# Reading a minibinder interface with the bacterial transcriptional regulator MntR

Target sequence: MNLTVAEENYIKAIYKLQDGAVVNTNAIAYELDTKPASVTDMAKKLKEKKLIDYEKYQGISLTAEGRKMALQIVRRHRLWECFLVDKLSFSWDEVHELAEELEHVRSEKLISRLSEYLGNPTTDPHGDPIPDAQGKISKTRQLVPLDKATAKRLEVAGVSDQSSALLEFLHAKGIRLGTQIDVIERYEFDNSVEIKIRNQPAFTISEQVSKSIMVKSI

Starting minibinder, 64 residues: SREEVRAMAQIEQLVARVAAFGMQDTPPYKELSRRLEEYRREGTQESAEAVFLAMLRVVRAANQ

Structure prediction before any mutation:
């Protein structure tokens, strides 16, 4: 089954938003920067193709076939991000928009070659898992946000808010995957966190930023 | 279309990054150039795929 770019964008958006629950049309409209009426029209098409379950007042969810297609789009997106960062020297804050365009190139030959050239990576430049060709995601170490981590010595393993503005801020502060962080102090007044990174004076990050940095204990 | 113009600009940006590898006189790069000219002319998904496959071959050759 061949989907249009728009159909693929909807399938991926539903997958992204469907954190164990059904997704309402307003959430999809907001995610895709479109009107709720357009979401309703597309939902009828995707339901006819048996890619979603959609009932009025009950929200939208992916079928098994819809999830399979979503995982293939996610795989293409994340492999392209790896290529852009690892082979073409883009920074992690530059790659999302390009990968959104590239994810719609559906050639299995190309994507297989791309994966092989990259060494068949299982995580992307932001720490997100890359589905394999069958849509299987390898379970990796559980990560926690920095604001909830209890260890004093931590390593950055992912970023949950991947907005360009946040990724640019983290880059400017020397924070990237693999950055080792020592927690100096946690301030109850505003839930900010004072951290120490190699070769820099300690500095304080906001609660908002600390919630977005996903870490593991060293 | 606007989508086609944007897609072509993104592919051109990627090819420009690959050009920095200094492989212009090699067979893989000459193939990339030919596929890029075809894509500029045709603008199809199939011709874009050919550009990407050629680009991967240049990157592979540069890393040997």

The site on MntR is mostly helical. Hydrophobic target residues, including W80, F83, L84, L88, F90, L98, L102, V105, L110 and L114, lie among the more polar E101, S107, K109, R113 and Y117.

All structures and outcomes here are computed predictions, not measurements. Each candidate makes a replacement in the reference, meaning the best binder design so far. Initially that is the starting design, which the model cannot dock reliably.

## The binder's third and first helices

The mutant with L to M at position 53 is predicted to bind about as well as the reference. This third-helix position stays hydrophobic, and neither design docks reliably enough to compare contacts.

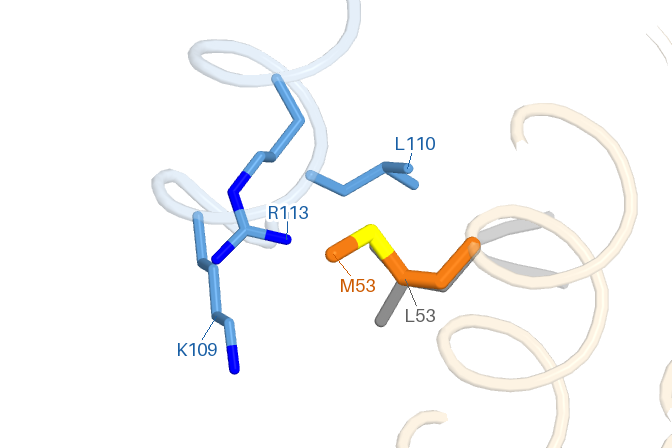
L to M at binder position 53, old side chain gray and new orange, with target K109, L110 and R113 in blue. Each close-up shows one of several predicted models, with close polar atoms joined by dashes; the discussion ignores those that don't recur across predictions.

Versus the reference, the candidate with V to W at position 59 is predicted to be the weaker binder. Tryptophan adds considerable bulk to the third helix, but there are no trustworthy contacts to explain the result.

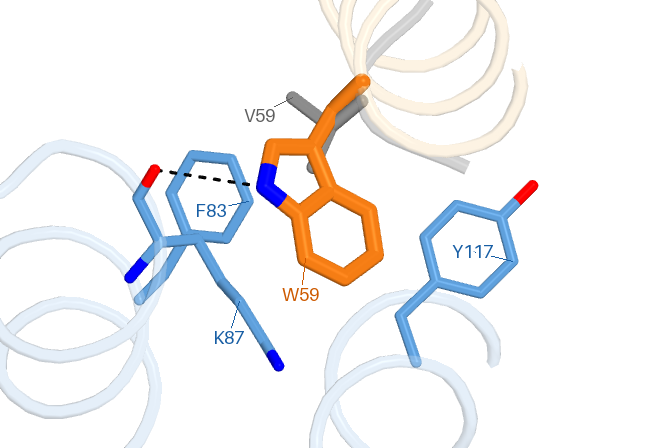
V to W at position 59, with target F83, K87 and Y117.

Per the model, L to W at position 53 probably leaves affinity about unchanged. Like methionine, the large aromatic ring leaves the docking uncertain, and the starting design remains the reference.

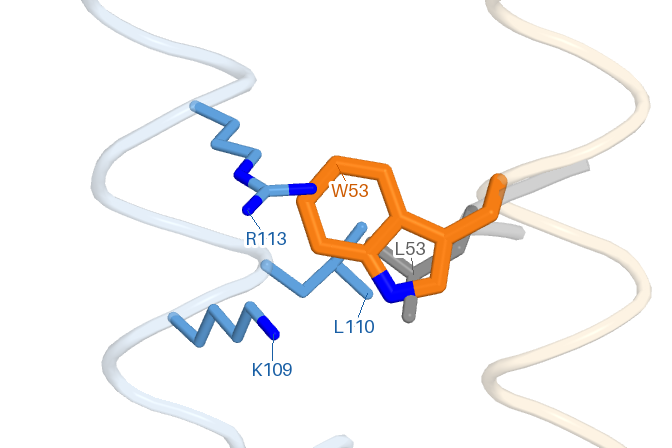
L to W at position 53, with target K109, L110 and R113.

Q to M at position 10 is expected to be highly beneficial for binding, and this candidate becomes the reference. The binder now takes a defined position, with M10 of its first helix against target L98, E101 and L102. A flexible, nonpolar side chain plausibly suits those leucines better than glutamine's amide, which is costly to bury without hydrogen-bond partners.

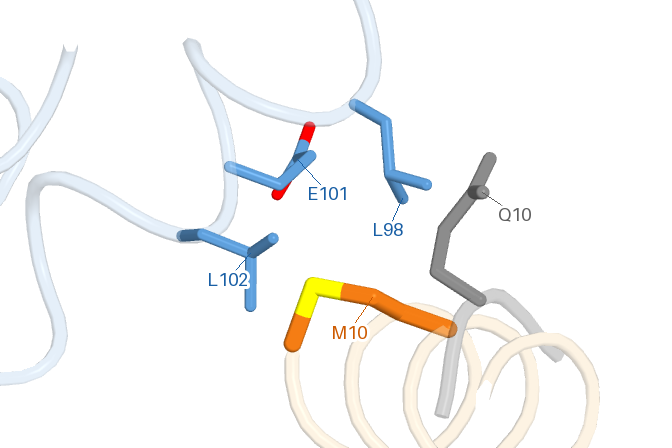
Q to M at position 10, with target L98, E101 and L102.

## Around target S107, E101 and W80

If R replaces E at position 49, the candidate is predicted to come out far behind the reference. Binder E49, on the third helix, rests against target S107 and hydrogen-bonds to it, whereas the arginine variant has no reliable placement. Arginine is a poor hydrogen-bond acceptor, and nearby target K109 may repel it.

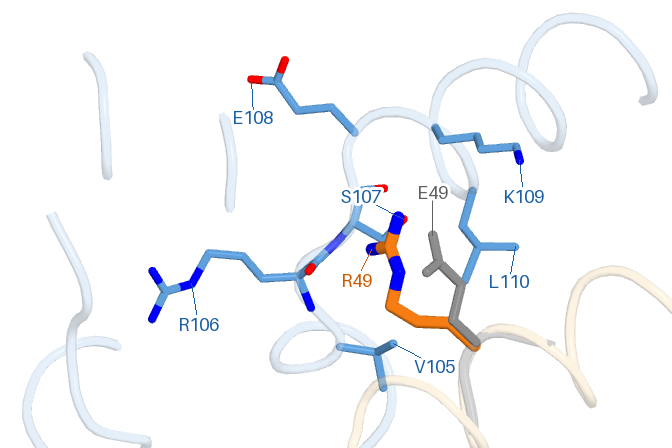
E to R at position 49, laid onto the reference pose, with target R106, S107 and K109.

The mutant with R to E at position 6 is expected to bind far less avidly than the reference. Binder R6, on the first helix, forms a salt bridge with target E101. Glutamate would put two negative charges together, which may be why the docking becomes uncertain.

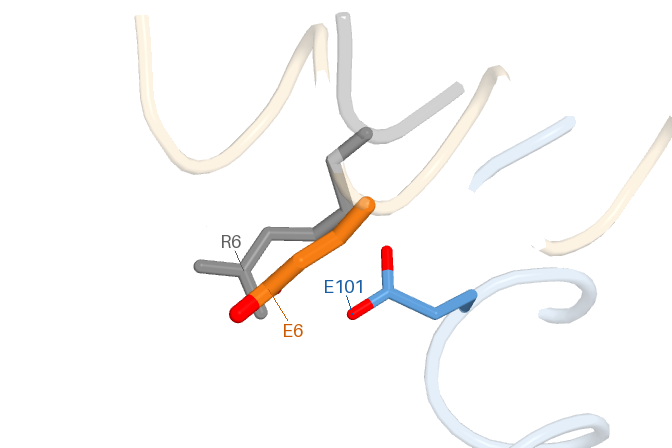
R to E at position 6, with target E101.

Versus the reference, E to H at position 49 gives a much weaker predicted binder. The arrangement that lets E49 hydrogen-bond to target S107 is no longer dependable. Histidine can form hydrogen bonds too, but its rigid ring may fit poorly, and it lacks the negative charge.

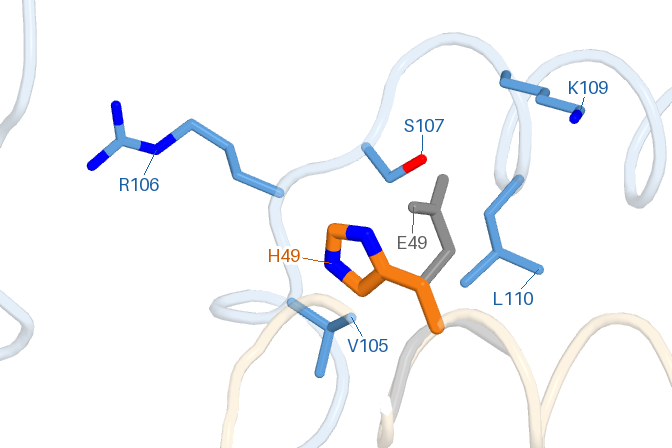
E to H at position 49, laid onto the reference pose, with target S107, K109 and L110.

Per the model, F to L at position 52 probably boosts affinity, so it is carried forward. Both side chains reach from the third helix to target W80, L102, V105 and L110. Elsewhere, binder E3 now meets target V5, binder L14 meets target L84, and binder Q45 hydrogen-bonds to the backbone of target H104, while binder L56 loses target R113. The smaller leucine may let the helices settle more snugly.

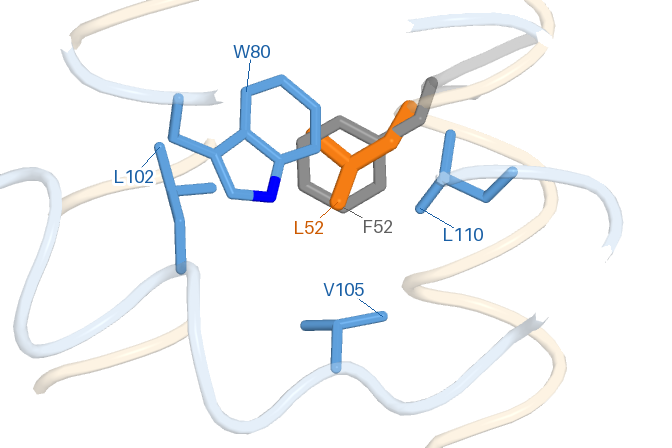
F to L at position 52, with target W80, L102, V105 and L110.

E to T at position 49 is predicted to be roughly neutral for binding, so the reference keeps glutamate. Threonine loses the hydrogen bond but touches target S107 and L110, and binder A48 gains contact with target V105. The added packing may offset the lost polar interaction.

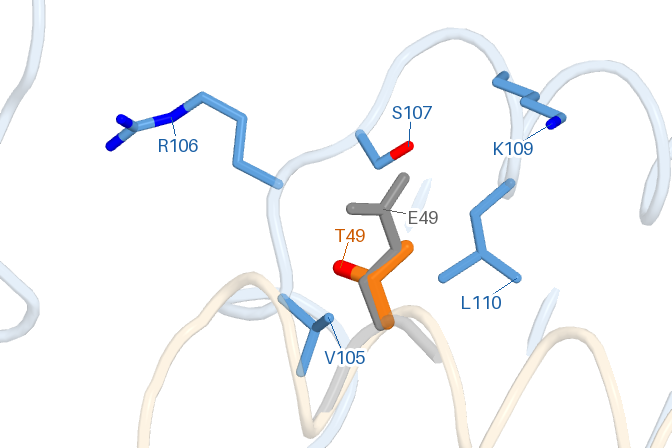
E to T at position 49, with target V105, S107 and L110.

If tested, E to Q at position 49 is expected to finish well behind the reference. Glutamine is nearly the shape of the glutamate that bonds to target S107, yet the model cannot place this candidate with confidence. That suggests the charge matters, unless packing like threonine's compensates.

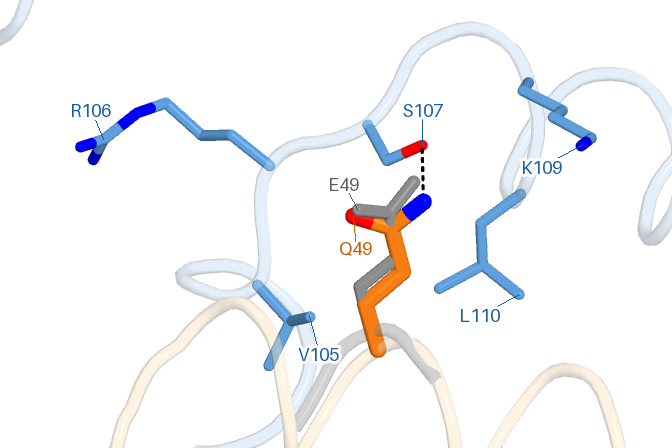
E to Q at position 49, with target R106, S107 and K109.

## The surface around target F83, F90 and L110

The mutant with V to I at position 59 is predicted to bind much less avidly than the reference. Binder V59 sits against target F83, K87 and Y117, and its backbone hydrogen-bonds to that tyrosine. One extra carbon leaves the docking unresolved. Together with the tryptophan result, this suggests limited room.

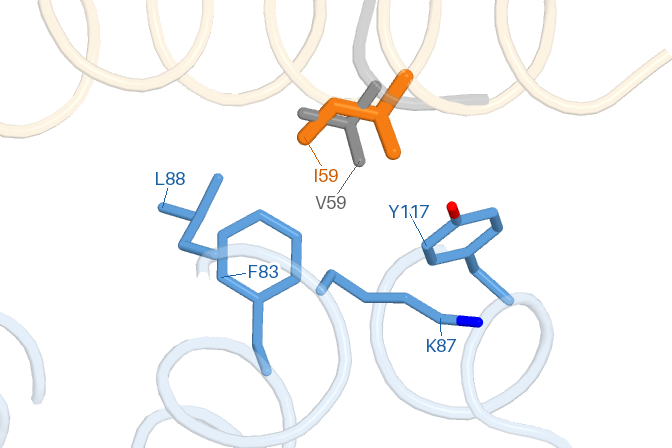
V to I at position 59, with target F83, K87, L88 and Y117.

Against the reference, the candidate with L to D at position 14 is modelled as the far weaker binder. Binder L14, on the first helix, nestles among target L84, F90 and L102, while the aspartate variant finds no clear placement. Burying a charge among these oily side chains is presumably too costly.

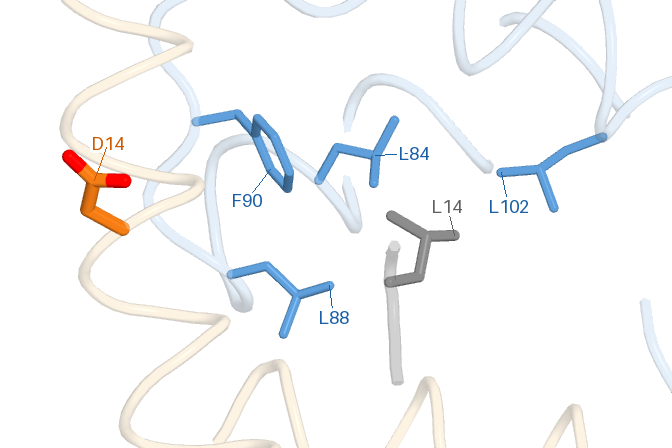
L to D at position 14, laid onto the reference pose, with target L84, F90 and L102.

Per the model, L to F at position 56 probably lowers affinity sharply. Binder L56, on the third helix, contacts target F83 and L114. Phenylalanine keeps both and adds target W80 and L110, so the contacts alone do not explain the drop. The ring may crowd the interface.

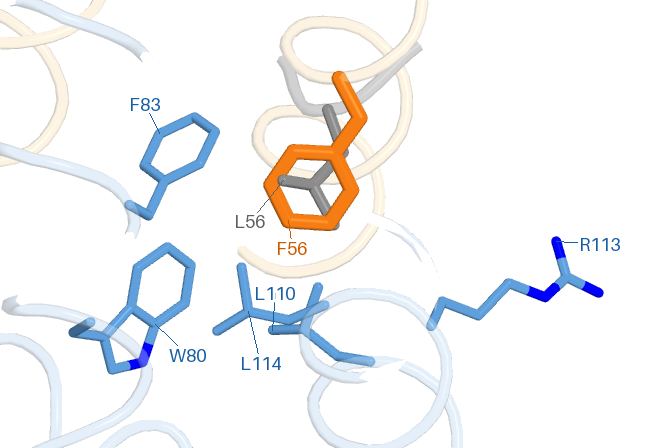
L to F at position 56, with target W80, F83, L110 and L114.

R to L at position 17 is expected to be strongly detrimental to binding. Binder R17, on the first helix, lies along target L88 and F90 and hydrogen-bonds to the L88 backbone. Leucine's side chain cannot supply that bond, perhaps explaining why this candidate no longer docks convincingly.

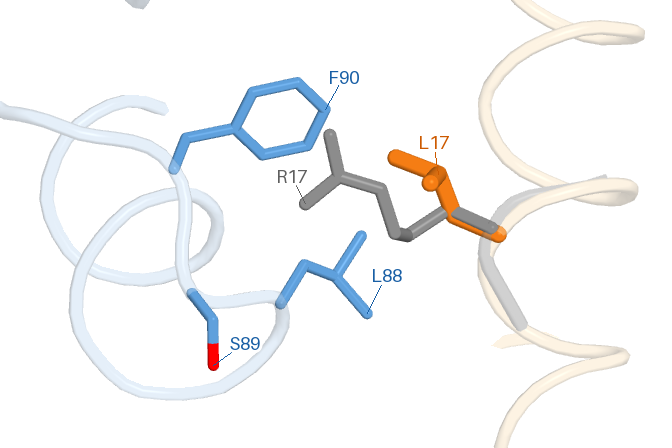
R to L at position 17, laid onto the reference pose, with target L88, S89 and F90.

In a test, L to V at position 53 is predicted to trail the reference by a wide margin. Binder L53 touches target K109 and L110, while valine reaches only L110. Shorter reach and poorer helix formation may both contribute. The neutral methionine and tryptophan results come from a design without reliable docking, so they may not transfer here.

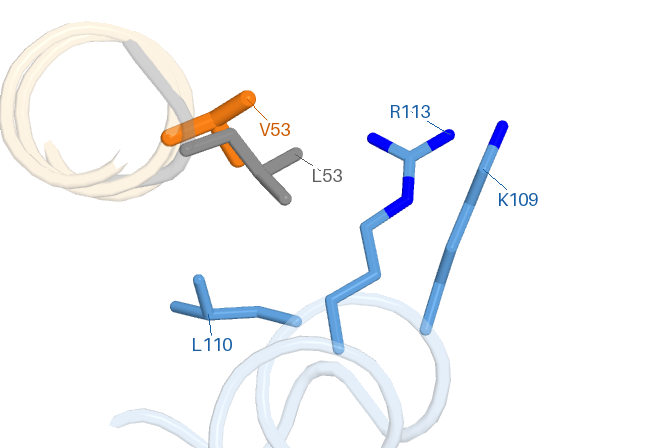
L to V at position 53, with target K109, L110 and R113.

The mutant with R to E at position 17 is expected to bind far less tightly than the reference. Its placement is again uncertain. Like leucine, glutamate cannot replace arginine as a hydrogen-bond donor to the backbone of target L88, which points to that bond as important.

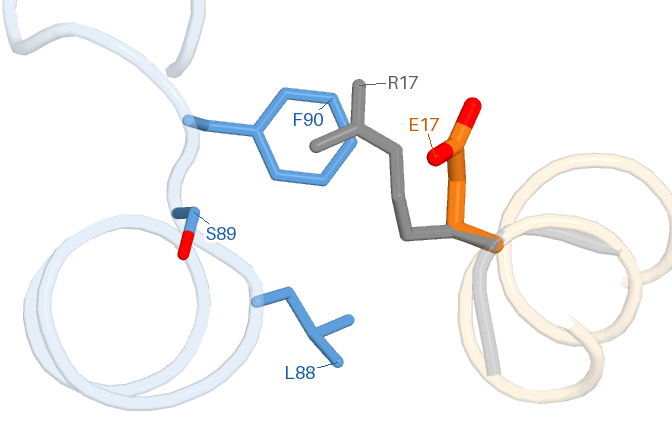
R to E at position 17, laid onto the reference pose, with target L88, S89 and F90.

## Beside target Y117 and V105

Versus the reference, R to I at position 60 is predicted to give an about equally good binder, and arginine stays. Either side chain leans on target Y117 from the third helix, so the charge seems dispensable. Binder L56 gains target R113 and Y117, while binder V59 loses target K87.

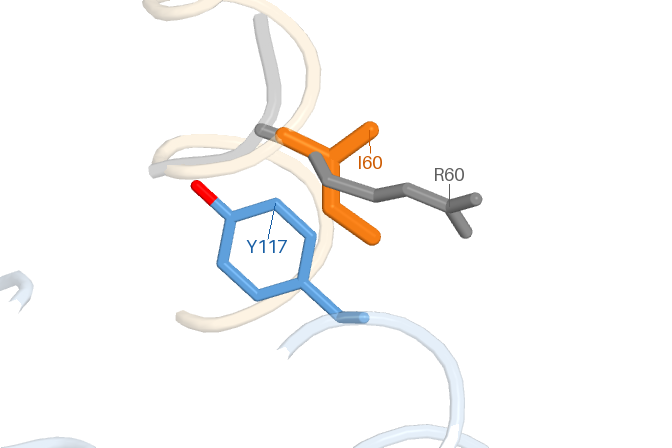
R to I at position 60, with target Y117.

Per the model, A to L at position 7 probably raises affinity, making this candidate the reference. Binder A7, on the first helix, only grazes target E101, whereas leucine reaches target V105. This hydrophobic contact apparently outweighs the loss of binder Q45's hydrogen bond to the target H104 backbone.

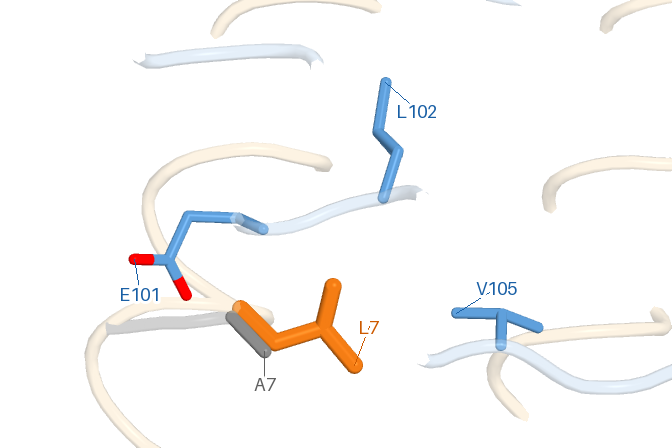
A to L at position 7, with target E101, L102 and V105.

## The whole interface

The best design combines Q to M at position 10, F to L at position 52 and A to L at position 7. It has a confidently modelled interface and is predicted to bind far better than the start.

Final sequence: SREEVRLMAMIEQLVARVAAFGMQDTPPYKELSRRLEEYRREGTQESAEAVLLAMLRVVRAANQ

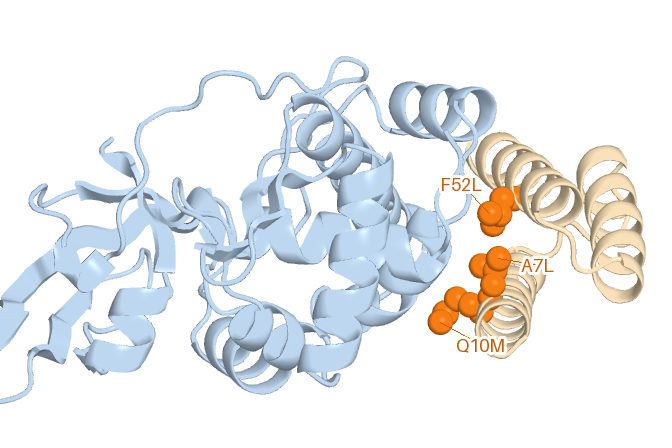
The final complex, target pale blue and binder pale orange, with side chains that differ from the start as orange spheres.

The predictions favor a nonaromatic hydrophobic core shared between two binder helices. On the first, L7, M10 and L14 cover target V105, L98, L102, L84 and F90. On the third, L52, L53, L56 and V59 cover the surface around target W80, F83, L110 and Y117.

Around that core, they favor binder R6 opposite target E101, binder R17 at the target L88 backbone, and binder E49 beside target S107. Threonine is tolerated at position 49, as is isoleucine at 60.

They disfavor phenylalanine at binder positions 52 and 56, extra bulk at 59, shortening to valine at 53 and a buried aspartate at 14. At the polar positions, they argue against glutamate at 6, leucine or glutamate at 17, and arginine, histidine or glutamine at 49.